# Reading the interface of a minibinder for a Sulfuricurvum diguanylate cyclase

The starting design is a 66-residue minibinder whose two helices lie against a diguanylate cyclase from an unclassified Sulfuricurvum (possibly just one domain of it). Every structure and outcome here is computed, and nothing comes from measurement.

Target sequence: MRHVVVFTDITKLNQLATQDVLTQVANRFKFDQVLEHSIALSQRYGRPLSIMIIDVDHFKAVNDTYGHLIGDEVLKKLAKILSDGIRKSDVIARWGGEEFVVLLPDSELTSAVKLAETLRAKVAESDFTPAKNMTCSIGVVRWNDGDTPDQLLKRVDEKLYTAKESGRNRVIS

Starting binder: MSEIIEELLELIEIILKRIQRVEEYLKKDKGSSRREFLRKEYRELMKIFKQLREKLKEEQEEEERQ

The predicted pose of the binder on its target:
């Protein structure tokens, strides 16, 4: 009995430790762990690796207009669209309040950009009623030999910034 | 040491590493949205840490009585 209770608590803590409660995708801590491992494999075996970061366009306006409960529904639907559009070997995580990151093992930059455009289009075509149509901005980078996790993440963040500054609803690589 | 105490110590180590990671992220991230999200995670992790520490103390005291 006592072990069963502790085990149940540990299982719940592990879920909180690895998953985002709202969207059920990985959290940032789990993503960092997987990214570090994937970089090591890419370096050892010479395999390509790409990442993308996705930000919901004008998400603050959704919260301001419809309240945080509707904003949460937008994020949950977005996370499902993204999760359904990636392979089982890919990893999606919530990176911030309205930001998601995707790890793409064995993916060259051109393949990662093609997937990002597919995801962007799927989001733009989806109905988020009552918020109606939402779009996202996406930065995409390929891991370069010698990149640390921090260097790779910095480069993808710069691409996302460019996507937002150049008009949103686009992929920059 | 009991199996329960060992499990609690392992969980405490995991939670402490995550708290440390959140502190590092707060140093790097400048956006108010990311920082607000990280502060929420920090508060939840500290709550979990306090609960684990209290549970560990209870188990250690019970083991001493046995």
């Amino acid at each position: 009995m006592r072990h069963v209770v502790v085990f149940t608590d540990i299982t719940k803590l592990n879920q909180l430790a690895t998953q985002d409660v709202l969207t059920q995708v990985a959290n940032r801590f789990k993503f960092d762990q997987v990214l570090e491992h994937s970089i090591a494999l890419s370096q050892r075996y010479g395999r390509p690796l790409s990442i993308m970061i996705i930000d919901v366009d004008h998400f603050k306006a959704v919260n301001d207009t419809y309240g945080h409960l509707i904003g949460d529904e937008v994020l949950k639907k977005l996370a499902k669209i993204l999760s359904d559009g990636i392979r089982k070997s890919d990893v999606i995580a919530r990176w911030g309040g309205e930001e998601f990151v995707v790890l793409l093992p064995d993916s060259e930059l051109t393949s990662a950009v093609k997937l990002a455009e597919t995801l962007r289009a799927k989001v733009a075509e989806s109905d988020f009623t009552p918020a109606k149509n939402m779009t996202c901005s996406i930065g995409v980078v390929r891991w370069n030999d010698g990149d640390t996790p921090d260097q790779l993440l910095k480069r993808v963040d710069e691409k996302l910034y460019t996507a937002k500054e150049s008009g949103r609803n686009r992929v920059i690589s | 040491m009991s199996e329960i105490i060992e499990e609690l110590l392992e969980l405490i180590e995991i939670i402490l590493k995550r708290i440390q990671r959140v502190e590092e992220y707060l140093k790097k991230d400048k956006g108010s949205s990311r920082r607000e999200f990280l502060r929420k995670e920090y508060r939840e992790l500290m709550k979990i840490f306090k609960q684990l520490r209290e549970k560990l103390k209870e188990e250690q005291e019970e083991e001493e009585r046995q």

Both binder helices reach the target's L13 and F29, while the binder's F37 rests against target R94, G96 and G97. Salt bridges run to target R2, R28, E99, D150 and D157. Each mutant is built on the running best and compared with it.

## Helix 2 and its salt bridges

The first mutant combines R34Q and E41I. Binder R34 pairs with target E99 and D157, while binder E41 grazes target F29. Predicted binding is reduced, and no reliable pose emerges. Glutamine cannot supply a positive charge to those carboxylates, a plausible cost, though E41I may contribute.

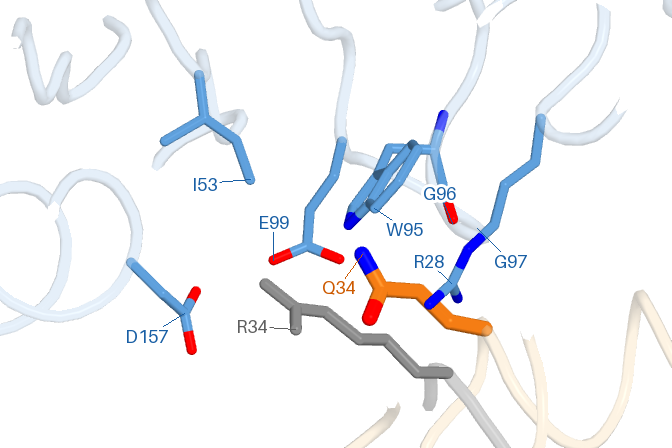
R34Q overlaid on the earlier pose near target E99 and D157, with the old side chain gray, the new one orange and target residues blue. Here and below, any dashes link polar atoms that lie close in one sampled model; the discussion ignores those that don't recur across predictions.

L45V and E59K alter binder residues that contact target F29 and form a salt bridge with target R2, respectively. This mutant ranks lower, with its placement uncertain. Valine may be too short to reach the ring, and lysine would face a like charge.

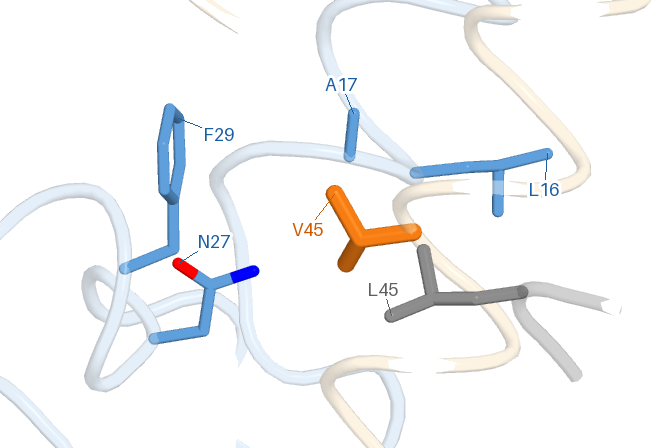
L45V with target L16, A17, N27 and F29.

R34W and E41K revisit the binder's link to target E99 and D157 and its light touch on target F29. The predicted effect is negative, with no dependable pose. Tryptophan offers bulk but no charge to the acidic pair, although the lysine could also be responsible.

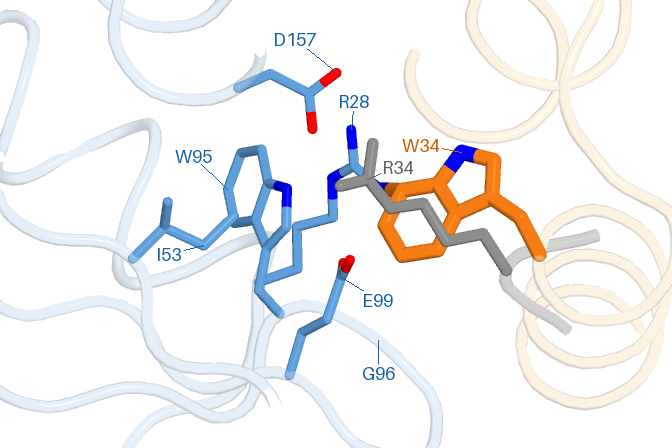
R34W with target W95, E99 and D157.

## The surface from target D9 to F29

Next come R18L and K28H. Binder R18 lies against target A17 and F29 and hydrogen-bonds to the A17 backbone, while binder K28 pairs with target D150. The mutant is expected to enhance affinity and becomes the running best.

Binder L18 keeps the A17 and F29 contacts without the hydrogen bond, and H28 has no lasting partner. Elsewhere, binder E7, I15 and K55 gain target V6, L13 and D9, respectively, while binder L52 loses target L13. Leucine probably suits this nonpolar patch better than a charged side chain, but neither mutation is tested alone.

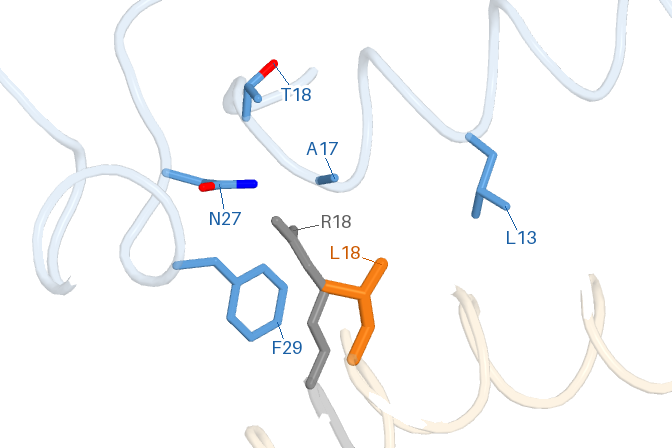
R18L with target L13, A17 and F29.

I14V shortens a binder residue touching target L13, and S33G trims one that brushes target E98. Predicted binding is essentially unchanged, so the running best stays. Neither new residue holds a contact, suggesting that the old ones contribute little.

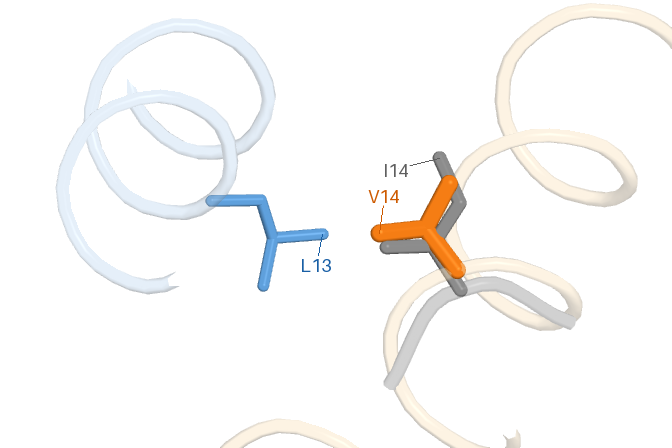
I14V beside target L13.

S33Y and K55Y replace the binder's serine near target E98 and its lysine paired with target D9. The pair is predicted to destabilize the complex greatly, and the pose is unresolved. The lost salt bridge, crowding from a new ring, or both could explain it.

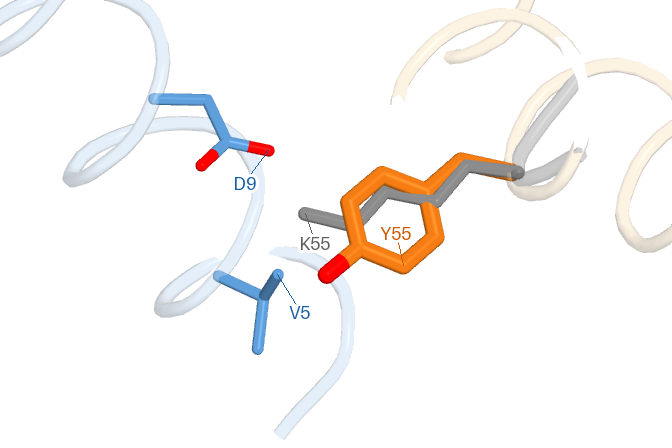
K55Y overlaid on the earlier pose near target V5 and D9.

I48F is a single mutation at a binder position that now contacts target L16. Predicted binding is greatly improved, and F48 is carried forward. The ring reaches target D9, K12, L13 and L16, while binder F37 gains target W95 and binder L45 gains target L16 and F29. Phenylalanine seems to fill space along the target helix that isoleucine leaves open, covering the leucines and the nonpolar stems of the charged residues.

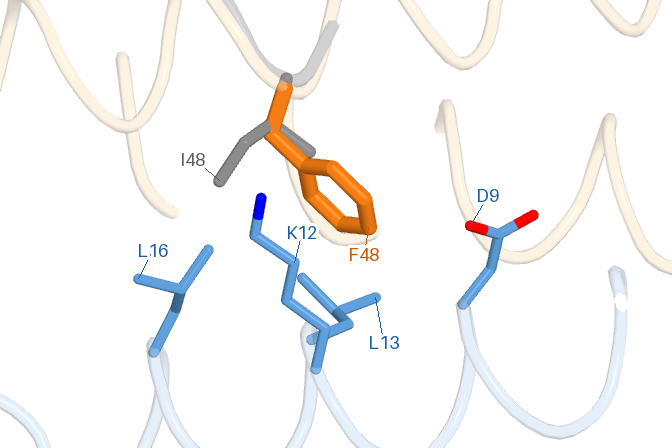
I48F with target D9, K12, L13 and L16.

L11Q comes with R21I. Binder L11 sits against target D9, I10 and L13, and binder R21 touches target F29 while pairing with target D32. This mutant ranks far lower and has no trustworthy pose. It puts an amide on a largely nonpolar patch and removes a salt bridge, and either could hurt.

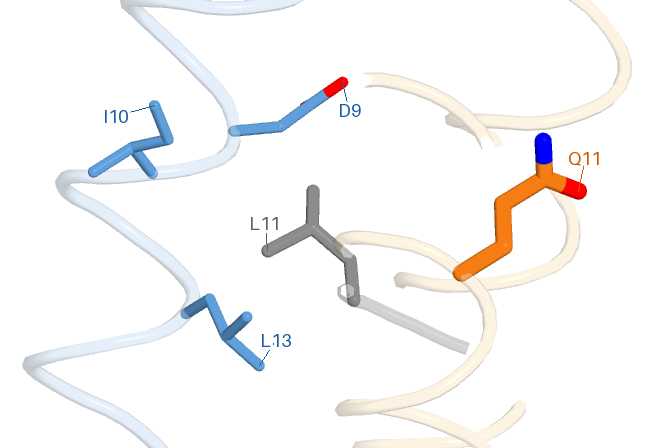
L11Q with target D9, I10 and L13.

E7S and E41Q change binder glutamates that touch target V6 and F29, respectively. The predicted effect is strongly negative, and the binder shifts. Its S7 loses V6, while its Q41 keeps F29. Binder L38 and Y42 gain target F29 and binder F49 gains target L13, but binder I4 leaves target R2 and H3, and binder L11 leaves target D9. The new contacts apparently cannot offset the loosening of helix 1.

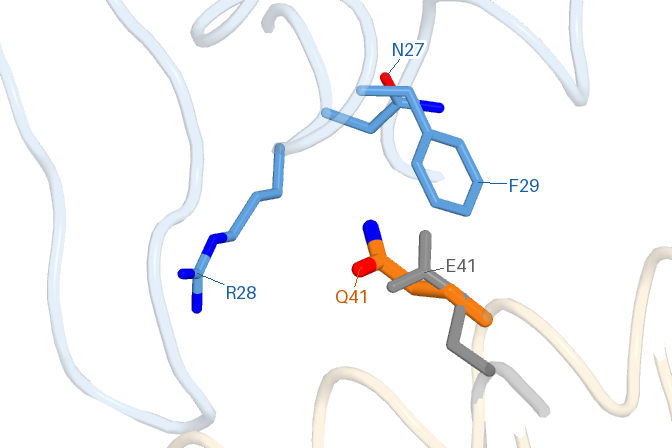
E41Q with target N27, R28 and F29.

## Around the two helices

E54A replaces a binder glutamate with no regular target partner. It ranks about level and is not kept. Alanine makes no contact either, consistent with a position outside the interface.

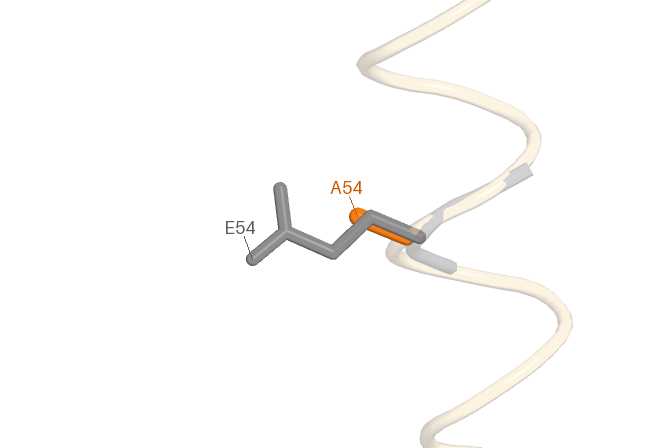
E54A, with no target residue close enough to draw.

L11F enlarges the binder leucine that meets target D9, I10 and L13. It is expected to reduce affinity sharply, and no convincing pose is found. Since this mutation stands alone, hydrophobicity is evidently not enough here. The rigid ring is probably too bulky.

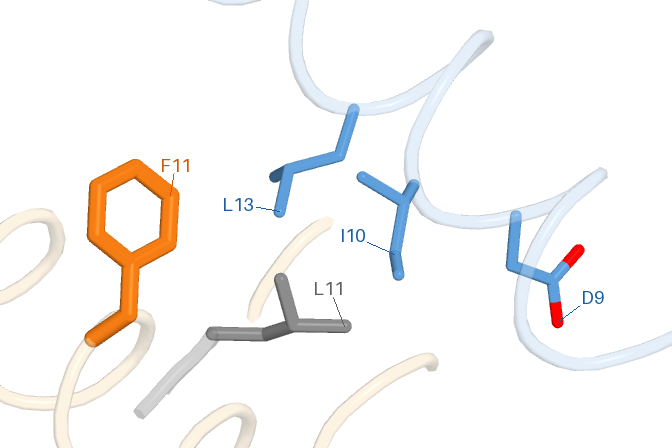
L11F with target D9, I10 and L13.

V22I and F48M alter binder residues facing target F29 and the target's D9, K12, L13 and L16, respectively. Predicted binding is reduced. Both new residues keep the same partners, and binder E41 now lies near the like-charged target D20. That repulsion or the loss of a broad, flat ring might matter, but the contacts do not settle it.

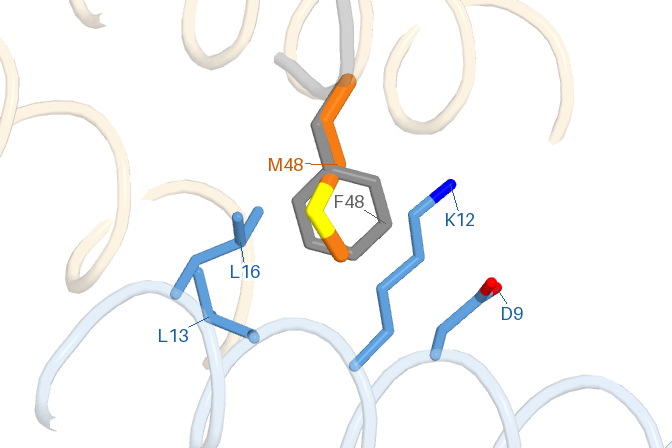
F48M with target D9, K12, L13 and L16.

## The R28 region and the target's strands

I15E is paired with Y25A. Binder I15 touches target L13, while binder Y25 lies against target R28 and F29 and hydrogen-bonds to target D32. The mutant ranks much lower. Binder E15 still meets L13, but A25 only skims R28, and binder R34 loses its packing against target E99. Placing a charge against leucine and removing the tyrosine's ring and hydroxyl are both likely costs.

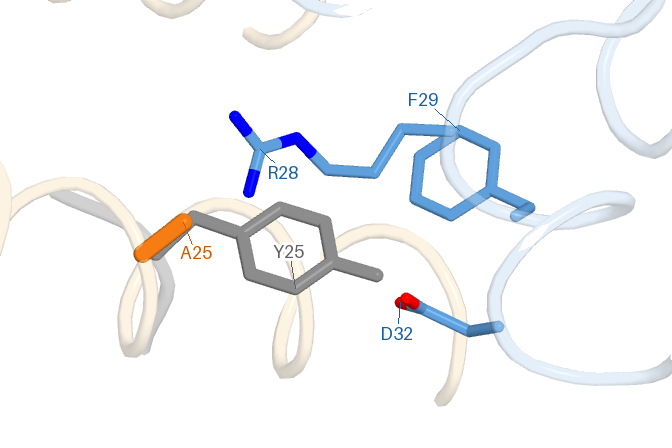
Y25A with target R28, F29 and D32.

F37N and F48W change the binder rings covering target R94 through G97 and target D9, K12, L13 and L16. A large predicted loss of binding follows, with no credible pose. Asparagine may cover the glycine-rich surface poorly, and tryptophan may overfill its site.

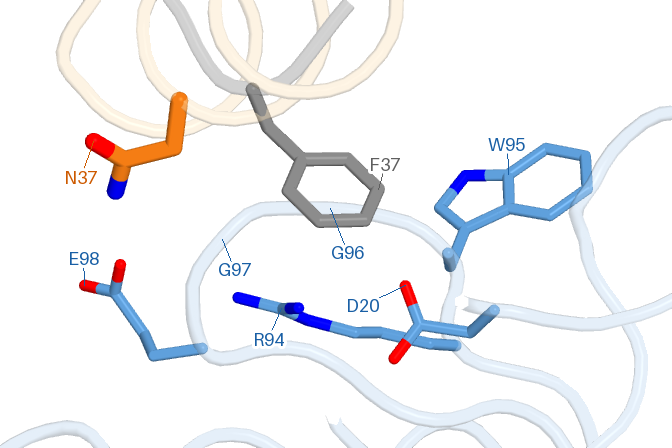
F37N with target R94, W95, G96 and G97.

R34I is tried with E59Q. Binder R34 contacts target W95 and pairs with target E99 and D157, despite lying near the positive target R28. Binder E59 pairs with target R2. These mutations are predicted to destabilize the complex severely, leaving the pose in doubt. Both remove charges from salt bridges, the likely cause, though their shares are unknown.

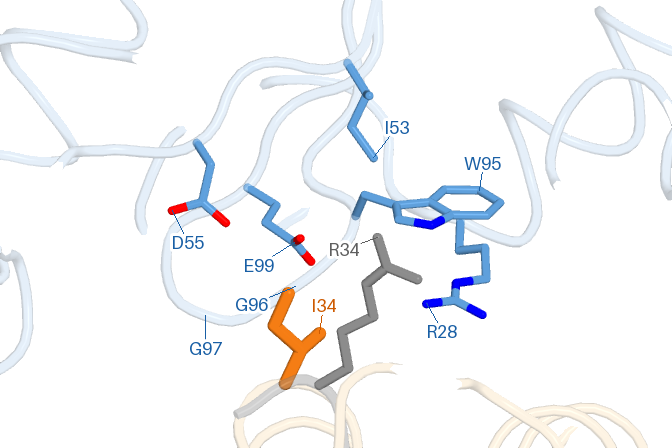
R34I overlaid on the earlier pose near target R28, W95 and E99.

L11M and D29E involve the binder leucine against target D9, I10 and L13 and the binder's loop aspartate paired with target R28. Predicted binding is improved, and both mutations enter the running best. The partners stay the same, so contacts alone do not explain the gain. Flexible methionine may fit where a ring cannot, or the longer glutamate may reach R28 more comfortably.

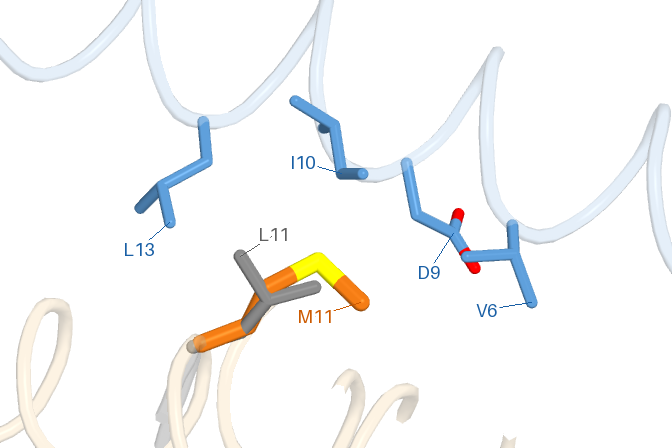
L11M with target V6, D9, I10 and L13.

## The edges of the interface

E44Q neutralizes a binder residue with no persistent target contact. The predicted effect is neutral, and it is not retained. Binder Q44 brushes target L16 and V21, binder R21 gains a salt bridge to target D32, and binder K55 loses target V5. These small changes may cancel.

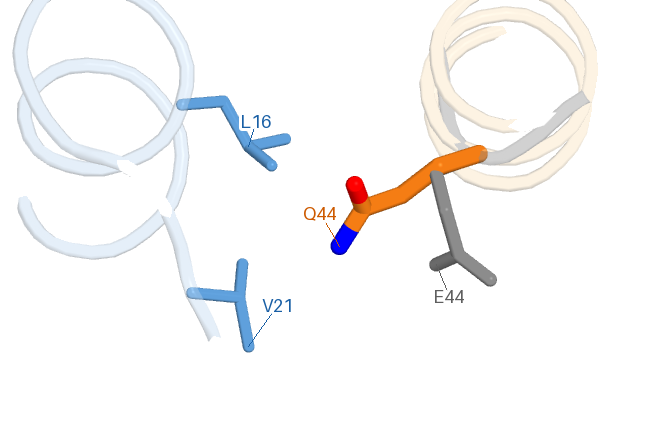
Mutation E44Q with target L16 and V21.

Y25H and E62V replace the binder tyrosine that meets target R28, F29 and D32 and a glutamate that just reaches target R2. This mutant is expected to reduce affinity. Binder H25 hydrogen-bonds to R28 and D32 but loses F29, V62 has no partner, and binder R34 sits near the like-charged target R28. As with alanine, losing the tyrosine's contact with F29 may matter.

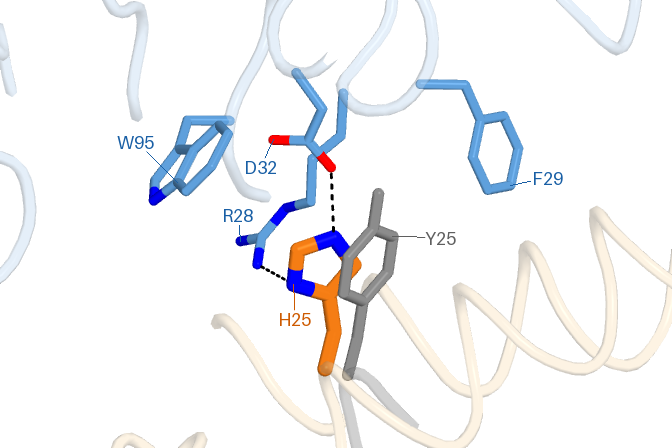
Y25H with target R28, F29, D32 and W95.

K17N and R65A change binder residues that make no consistent target contact. Predicted binding is about unchanged, and the running best stands. Both positions remain unengaged, and a new hydrogen bond from binder R21 to the target F29 backbone brings no evident benefit.

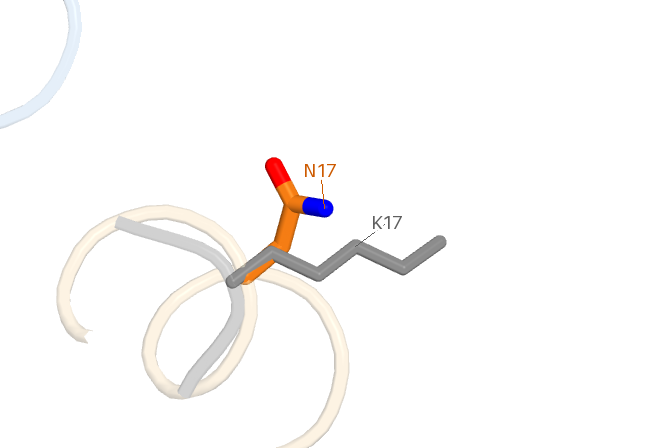
K17N, with no target residue near enough to show.

## The whole interface

The best design overall carries L11M, R18L, K28H, D29E and I48F. It ranks far higher than the start, and its predicted interface is confident.

Final binder: MSEIIEELLEMIEIILKLIQRVEEYLKHEKGSSRREFLRKEYRELMKFFKQLREKLKEEQEEEERQ

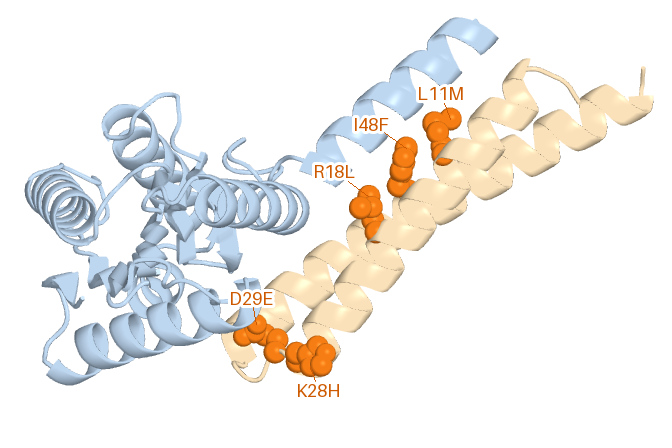
The final complex, with the target pale blue, the binder pale orange and side chains that differ from the start as orange spheres.

The predictions favor nonpolar side chains of the right size over target L13, L16, A17 and F29. The clearest evidence is for phenylalanine at binder position 48 and against it at binder position 11, where methionine or leucine fits. The favored binder also has L18, V22 and L45 around target F29, Y25 spanning that ring and target D32, and F37 over target G96 and G97.

Around this core, the predictions favor complementary charges: binder R34 for target E99 and D157, binder K55 for target D9, and acidic binder residues at 29 and 59 for target R28 and R2. Support for these residues, and for those around F29 and the glycines, comes from paired mutations and is less certain.

The modelled results argue against removing those charges, putting polar groups at binder positions 11 and 15, or shrinking the rings at 25 and 37. Every mutant replacing binder E41 also ranks lower, though always with a second mutation. Binder positions 17, 44, 54 and 65 appear tolerant of the changes tried.